The binder covered a largely hydrophobic patch of β-strands, along with a neighbouring helix and some charged loops, on phosphate import ATP-binding protein PstB 3 from Thermodesulfobacteriota. It was a 71-residue minibinder with two helices and one strand. All structures and binding outcomes here were computed, and none was measured.

Target sequence: MTLNRLWENIPEAHLSGKVEMKLNGQFRDIHDRSVSPSNLRRLVGTVFQKPNPLPMSIFRNVAFPLKLSGEKDKRLVARKVEEVLRKAYLWDEVKDRLTHSALALSGGQQQRLCIARSLILEPEVLLLDEPTSSLDEKAAEVIEELILHLKKRITILAVSHYLDQVKRIADRVVQFSEGKMKST

Starting binder: MTEKELLKEFRKFLRKIVRKAAKKNGIKDKKEVRELVKDLYKIIEKRAKAFRKAKAKGKDGPGLFILIEAP

Predicted starting complex, target first:
């Protein structure tokens, strides 16, 4: 795969700045060039319950936060994209189709893509909003293994209503039904 | 503790986490901290509301859990 093919566009006919602002809380309205992402918002990545890939290639999806931040070094971007796709356990599944549409991925792959995208600015905190609730059991297990790996390096705030999942992956639990914060 | 009181305590906790990250990275803008905490809190508040609605329909479950991992 040549570097030039990685940057080829997939038609983005319906993309709006408001939609892109939702991707991880790191981006404001793209159409308002007077507003740039704050340094603080780069420190917190957000991944939502439903996978939200943009209608663009796998590579372009993952690279998008770097593009908005103004990074122009194509080799650096390609290296960082590979790095976060590996961290999200997705690289080996997609390395030969990085120019293909992210919308063609399975739901589990799309969610790992969104996690990879959230990691590319190297956040201090990752907020996961019910990250497995829309996925089948096998895809959910992969995300749980990914969380166990990532929590060694990044503060993870995850919302879940699955007690067995919480028991498998949590260091501290805030449980609303008991009314207290506690560490497990 | 009521749900309202718990959400209030959790918002204080979110503020501490965001301030720690900001301080570690030399960011002193208090407005930026408040806005980020507000946005993160909205996600949690939305989930708490959804859980309350489901419980009102008789769908018992283990509750809403927020897990926190620290490096």
């Amino acid at each position: 795969m040549t570097l030039n093919r990685l940057w080829e566009n997939i038609p983005e006919a319906h993309l709006s700045g408001k939609v892109e602002m939702k991707l991880n809380g790191q981006f404001r309205d793209i159409h308002d060039r007077s507003v740039s992402p704050s340094n603080l918002r780069r420190l917190v990545g957000t991944v939502f319950q439903k996978p939200n890939p943009l209608p663009m290639s796998i590579f372009r999806n993952v690279a998008f936060p770097l593009k908005l931040s103004g990074e122009k070094d194509k080799r650096l971007v390609a290296r960082k994209v590979e790095e976060v796709l590996r961290k999200a356990y997705l690289w080996d599944e997609v390395k030969d189709r990085l120019t293909h549409s992210a919308l063609a991925l399975s739901g589990g792959q799309q969610q790992r893509l969104c996690i990879a995208r959230s990691l590319i600015l190297e956040p201090e905190v990752l907020l996961l909003d019910e990250p497995t609730s829309s996925l089948d059991e096998k895809a959910a297990e992969v995300i749980e293994e990914l969380i166990l790996h990532l929590k060694k390096r990044i503060t993870i705030l995850a919302v879940s209503h699955y007690l067995d999942q919480v028991k498998r992956i949590a260091d501290r639990v805030v449980q609303f039904s008991e009314g207290k914060m506690k560490s497990t | 503790m009521t749900e309202k009181e718990l959400l209030k305590e959790f918002r204080k906790f979110l503020r501490k986490i965001v301030r720690k990250a900001a301080k570690k990275n030399g960011i002193k803008d208090k407005k930026e901290v408040r806005e980020l905490v507000k946005d993160l809190y909205k996600i949690i508040e939305k989930r708490a509301k959804a859980f309350r609605k489901a419980k009102a329909k008789g769908k018992d479950g283990p509750g809403l859990f927020i897990l926190i991992e620290a490096p």

The starting design was the first baseline. Every mutation below was in the binder, and each round was compared with the baseline, meaning the best design up to that point.

Round 1 combined E32Y, L64D and E69I. On the second helix, E32 had hydrogen-bonded to target S38 and the backbone of L40. Strand residue L64 had lain against target V159 and F176, and E69, in the tail, against K151. The variant was predicted to bind worse and was dropped. It could not be placed reliably on the target, so its contacts were unknown. Putting aspartate into a greasy site was one plausible cost.

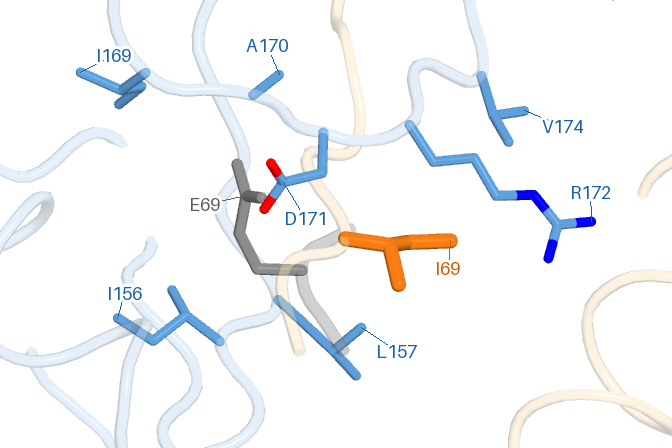
E69I near target I156, D171 and R172, with the old side chain gray, the new one orange and target residues blue. Each close-up shows one of several predicted models, with close polar atoms joined by dashes; the text counts only contacts that most of the models share.

Round 2 tried L7R and R47N. L7, on the first helix, had touched target F176, while R47, on the second, had formed salt bridges with target D129 and E130. The pair was predicted to diminish binding and was discarded. Again no dependable binding arrangement emerged. Asparagine cannot form salt bridges and arginine is a poor substitute in a hydrophobic contact, so either could have hurt.

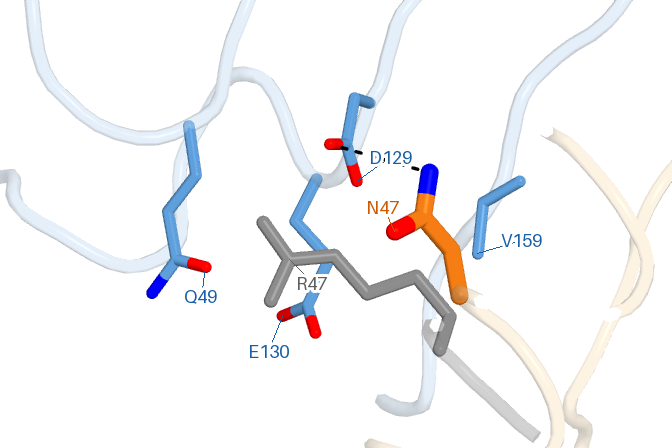
R47N with target Q49, D129, E130 and V159.

Round 3 made I43V and L64Y. I43, on the second helix, had rested on target L127 and D129, and L64 had paired its backbone with target F176. This design was predicted to bind better and became the baseline. The binder shifted, with Y64 now backbone-bonded to target S160 and its ring among H161, L163, V166, V173 and Q175. V43 had no consistent contact. A large aromatic plausibly suited that partly polar pocket, though neither mutation was tested alone.

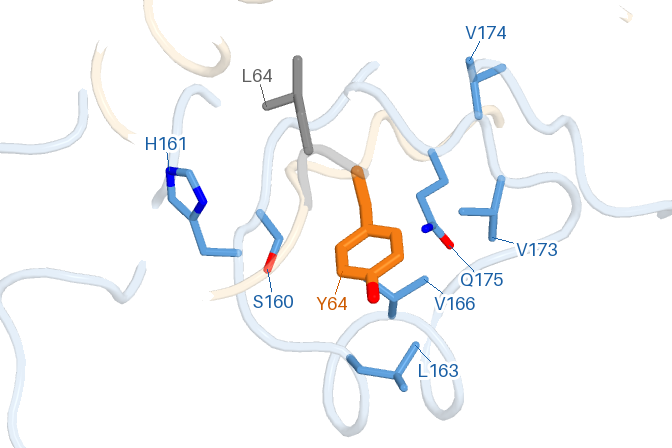
L64Y among target S160, H161, L163, V166 and Q175.

Round 4 brought A21P, E69K and A70K. A21, on the first helix, had sat against target E124. In the tail, E69 had only grazed target T155 and D171, while A70 had touched I154 and backbone-bonded to T155. Predicted binding was far worse, so the baseline stood. The complex could not be modelled with confidence. Proline, which disrupts helices, was the obvious suspect.

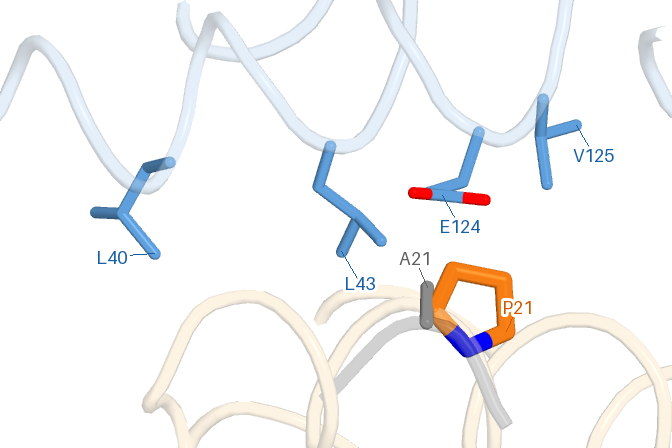
A21P beside target L43, E124 and V125.

Round 5 tested F13L, E69S and P71M. F13, on the first helix, had contacted target L157, E69 was still marginal, and the terminal P71 had met target K152. Together they were predicted to diminish binding and were set aside. The binder moved, and S69 gained hydrogen bonds to the backbone of target I154 and I156. However, L13 had no stable partner and M71 hardly reached the target. Lost packing may have outweighed the new bonds.

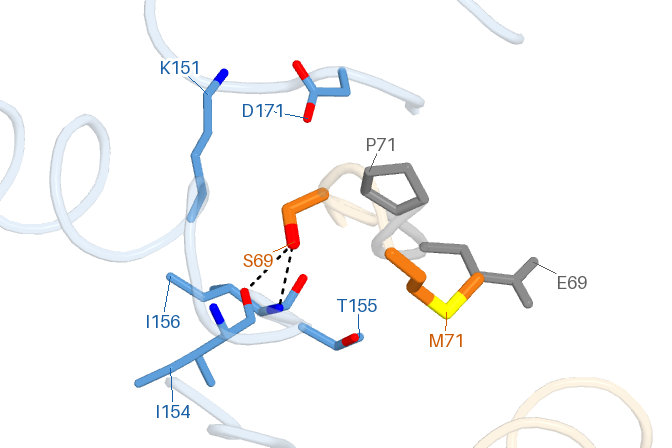
E69S and P71M near target K151, I154, T155 and I156, with the old binder laid onto the new pose.

Round 6 changed only P62E, in the loop before the strand, where proline had leaned on target Q175. It was predicted to boost binding and was kept. E62 hydrogen-bonded to target Q175 and S177, and through its backbone to H161. Glutamate supplies both a polar side chain and the backbone NH that proline lacks, which probably suited this polar rim.

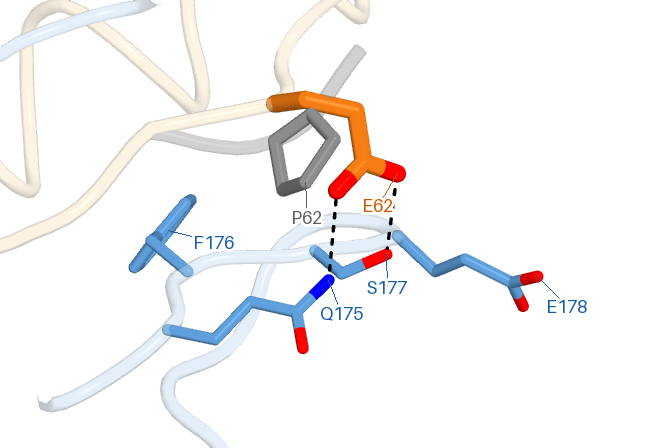
P62E beside target Q175, F176 and S177.

Round 7 put L14S, K16E and V18I into the first helix. L14 had brushed target L157, K16 had no regular partner, and V18 had packed against target L40. The result was predicted to bind far worse and was rejected. S14 still brushed L157, E16 stayed unengaged, and I18 traded L40 for faint contacts with target V44 and V125. These small changes hardly explained so large a drop, although serine may have weakened the binder's hydrophobic core.

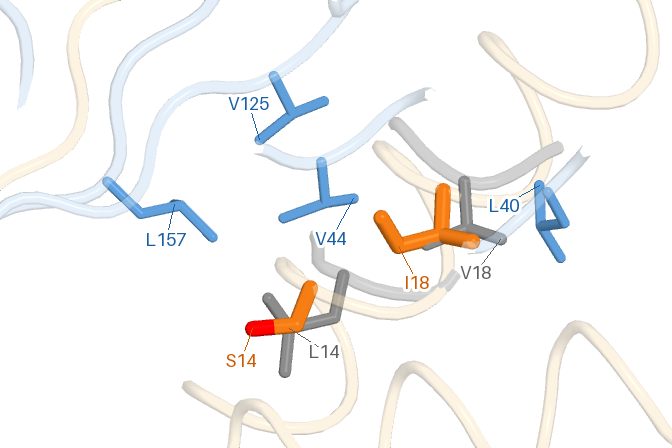
V18I and L14S with target L40, V44, V125 and L157.

Round 8 altered the second helix with V33I, F51W and K55M. V33 had touched target L40, F51 had covered target V159, H161 and F176, and K55 had made no lasting contact. The trio was predicted to boost binding, and all three were carried forward. I33 and W51 kept the same partners, while M55 reached target E178 and G179. Extra nonpolar bulk may have filled the interface better, but the credit belonged to the set.

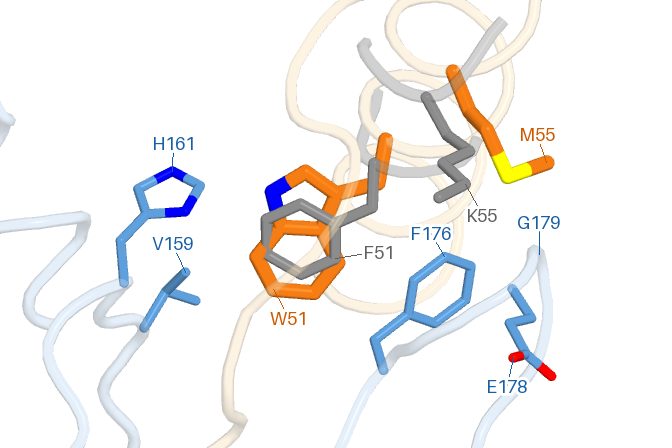
F51W and K55M against target V159, H161, F176, E178 and G179.

Round 9 introduced L40V, F65V and A70P. The binder's L40, on the second helix, had touched target L127. Strand residue F65 had spanned target V159, V174, F176 and M181, and A70 had backbone-bonded to T155. This variant was predicted to bind far worse and was abandoned. V40 moved to target V44, and P70 lost the backbone bond. V65 kept its backbone pairing with V174 but packed only against L157 and F176, probably leaving the hydrophobic surface underfilled.

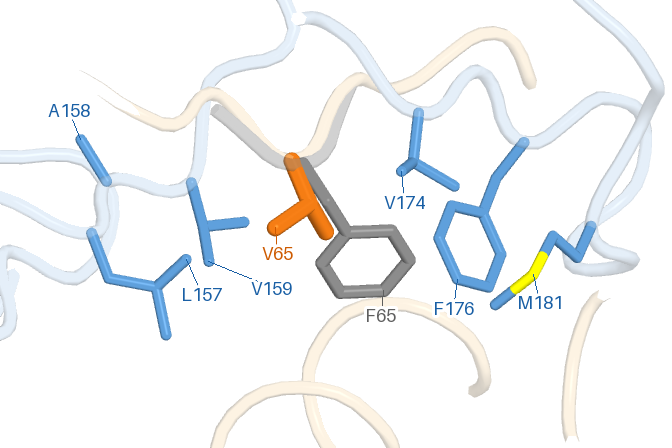
F65V with target L157, V159, V174, F176 and M181.

Round 10 returned to the first helix with E3N, A21R and N25D. E3 had contacted target K180 and M181, A21 had lain against target E124, and N25 had hydrogen-bonded to E124 while touching L43. They were predicted to diminish binding sharply, and none was retained. In a shifted arrangement, R21 formed a salt bridge with E124, but N3 scarcely met M181 and D25 lost steady contact. Arginine may have crowded the site, and aspartate may have been repelled by E124.

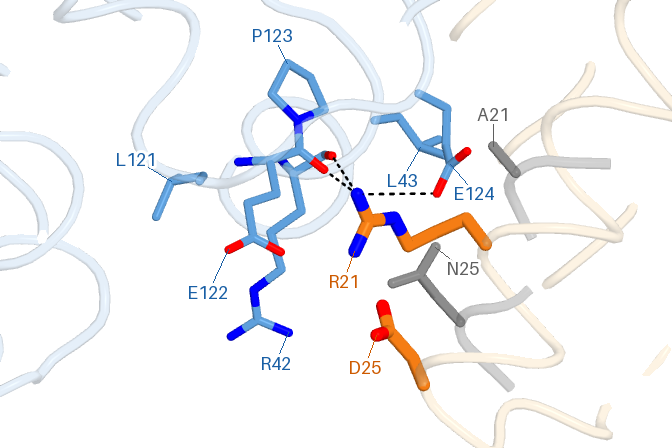
A21R and N25D near target R42, L43, E122 and E124.

Round 11 paired E32L with F65V. E32 had held its hydrogen bonds to target S38 and the L40 backbone, and F65 had covered the same hydrophobic stretch as before. Far worse binding was predicted, leaving the baseline unchanged. L32, whose side chain cannot hydrogen-bond, only skimmed target R28 and L40, and V65 again covered less. Two large drops involving F65V suggested that the ring mattered, without isolating it.

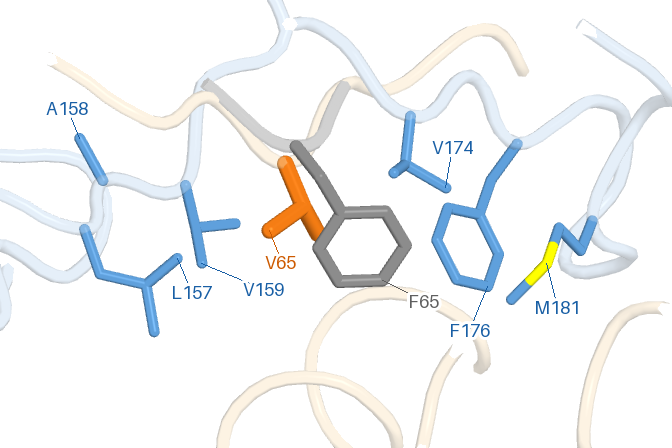
F65V amid target L157, A158, V159, V174 and F176.

Round 12 tested I68P alone. At the end of the strand, I68 had backbone-bonded to target I156 and touched K151, A170 and D171. The mutant was predicted to bind worse and was not adopted. P68 touched target T155 and L157 instead, and the bond to I156 disappeared, as did that between binder A70 and target T155. Lacking a backbone NH, proline likely frayed the strand pairing.

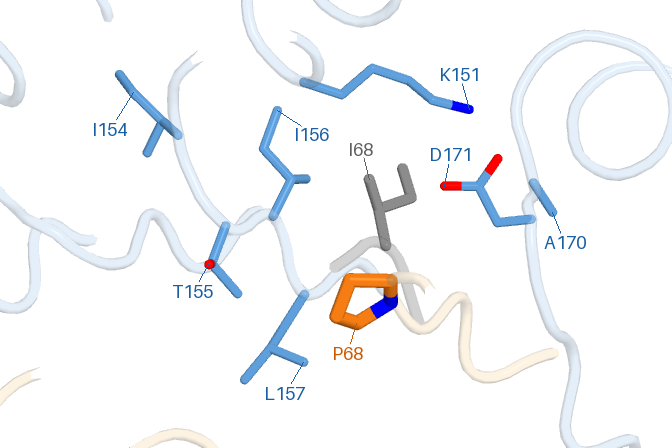
I68P with target K151, T155, I156 and L157.

Round 13 combined F10I, D60I and I66V. F10, on the first helix, had contacted target V174 and M181, and loop residue D60 had just reached H161. Strand residue I66 had backbone-bonded to target A158 and packed against V166, I169 and A170. Better binding was predicted, making this the new baseline. I10 kept V174, V66 kept the same partners, and I60 settled against H161. That added packing may have helped, as might valine's preference for strands.

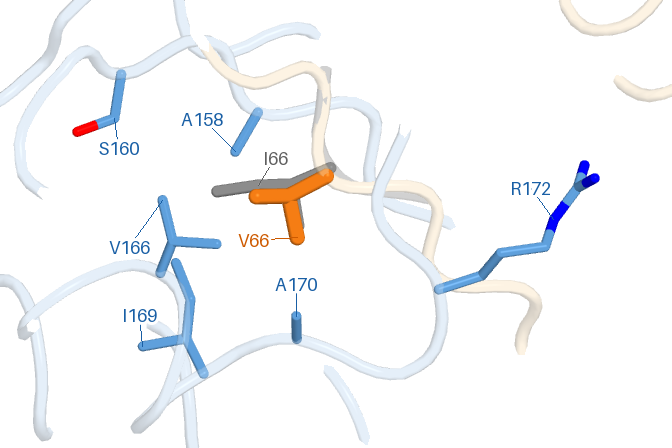
I66V among target A158, V166, I169 and A170.

Round 14 made F13Y, R47H and E62N. F13 had lightly touched target L157 and R172. R47 had bonded to target Q49 and formed a salt bridge with D129, and E62 had hydrogen-bonded to Q175. The set was predicted to diminish binding greatly and was discarded. Y13 packed against L157 and N62 bonded to Q175 and S177, but H47 offered D129 only a hydrogen bond. Losing the salt bridge to a shorter, mostly neutral side chain seemed the likeliest cost.

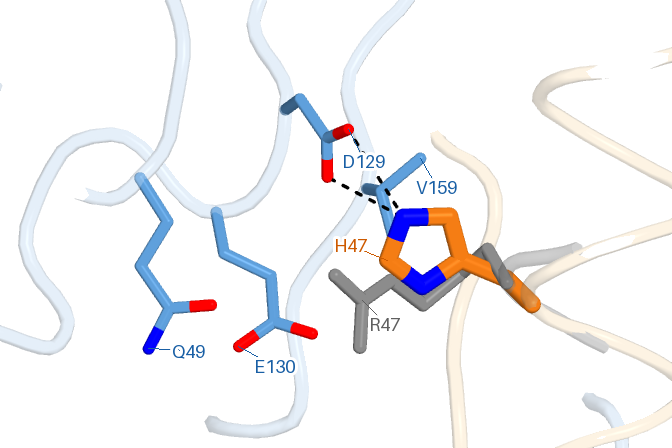
R47H facing target Q49, D129, E130 and V159.

Round 15 tried L67Y, where the strand's leucine had touched target L157 and backbone-paired with R172. It was predicted to bind worse, so leucine stayed. Y67 added contact with target T155 and a backbone bond to D171, but binder I10, L14 and I17 each lost a contact. The larger ring may have nudged the first helix away.

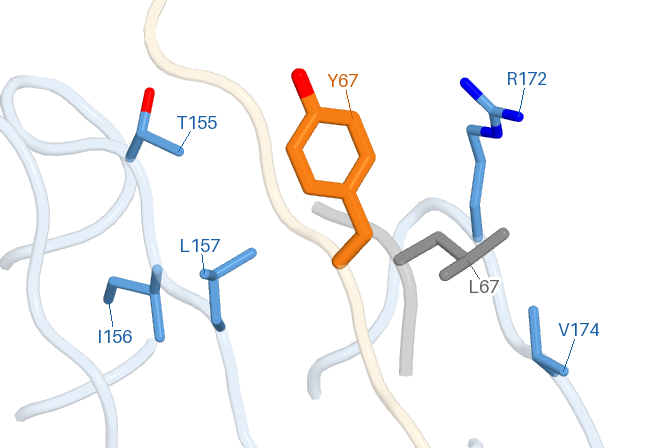
L67Y beside target T155, L157 and R172.

The best design overall came from round 13 and carried F10I, V33I, I43V, F51W, K55M, D60I, P62E, L64Y and I66V. It was predicted to bind far better than the start, with a confidently modelled interface.

Final binder: MTEKELLKEIRKFLRKIVRKAAKKNGIKDKKEIRELVKDLYKVIEKRAKAWRKAMAKGKIGEGYFVLIEAP

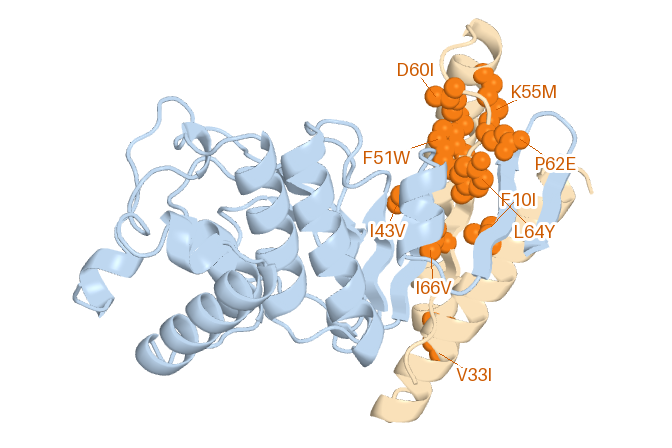
The final complex, with the target pale blue, the binder pale orange and side chains that differ from the start as orange spheres.

Overall, the predictions favored a binder strand, residues 63 to 68, that backbone-paired with target strands on both sides, I156 to S160 and R172 to F176. They favored aromatics at binder positions 64 and 65, aliphatic side chains at 66 to 68, and glutamate over proline at 62, beside target Q175. On the helices, the preferred design placed bulky nonpolar W51 and M55 around target F176, and aliphatic V18, I33 and L36 on target L40. It also kept three polar anchors, with binder R47 at target D129, E32 at S38 and N25 at E124.

The clearest things to avoid, each tested alone, were proline at binder position 68 and tyrosine at 67. Shrinking F65, replacing the polar anchors and putting proline or arginine at 21 were also predicted to be unfavorable, though only in combination with other mutations.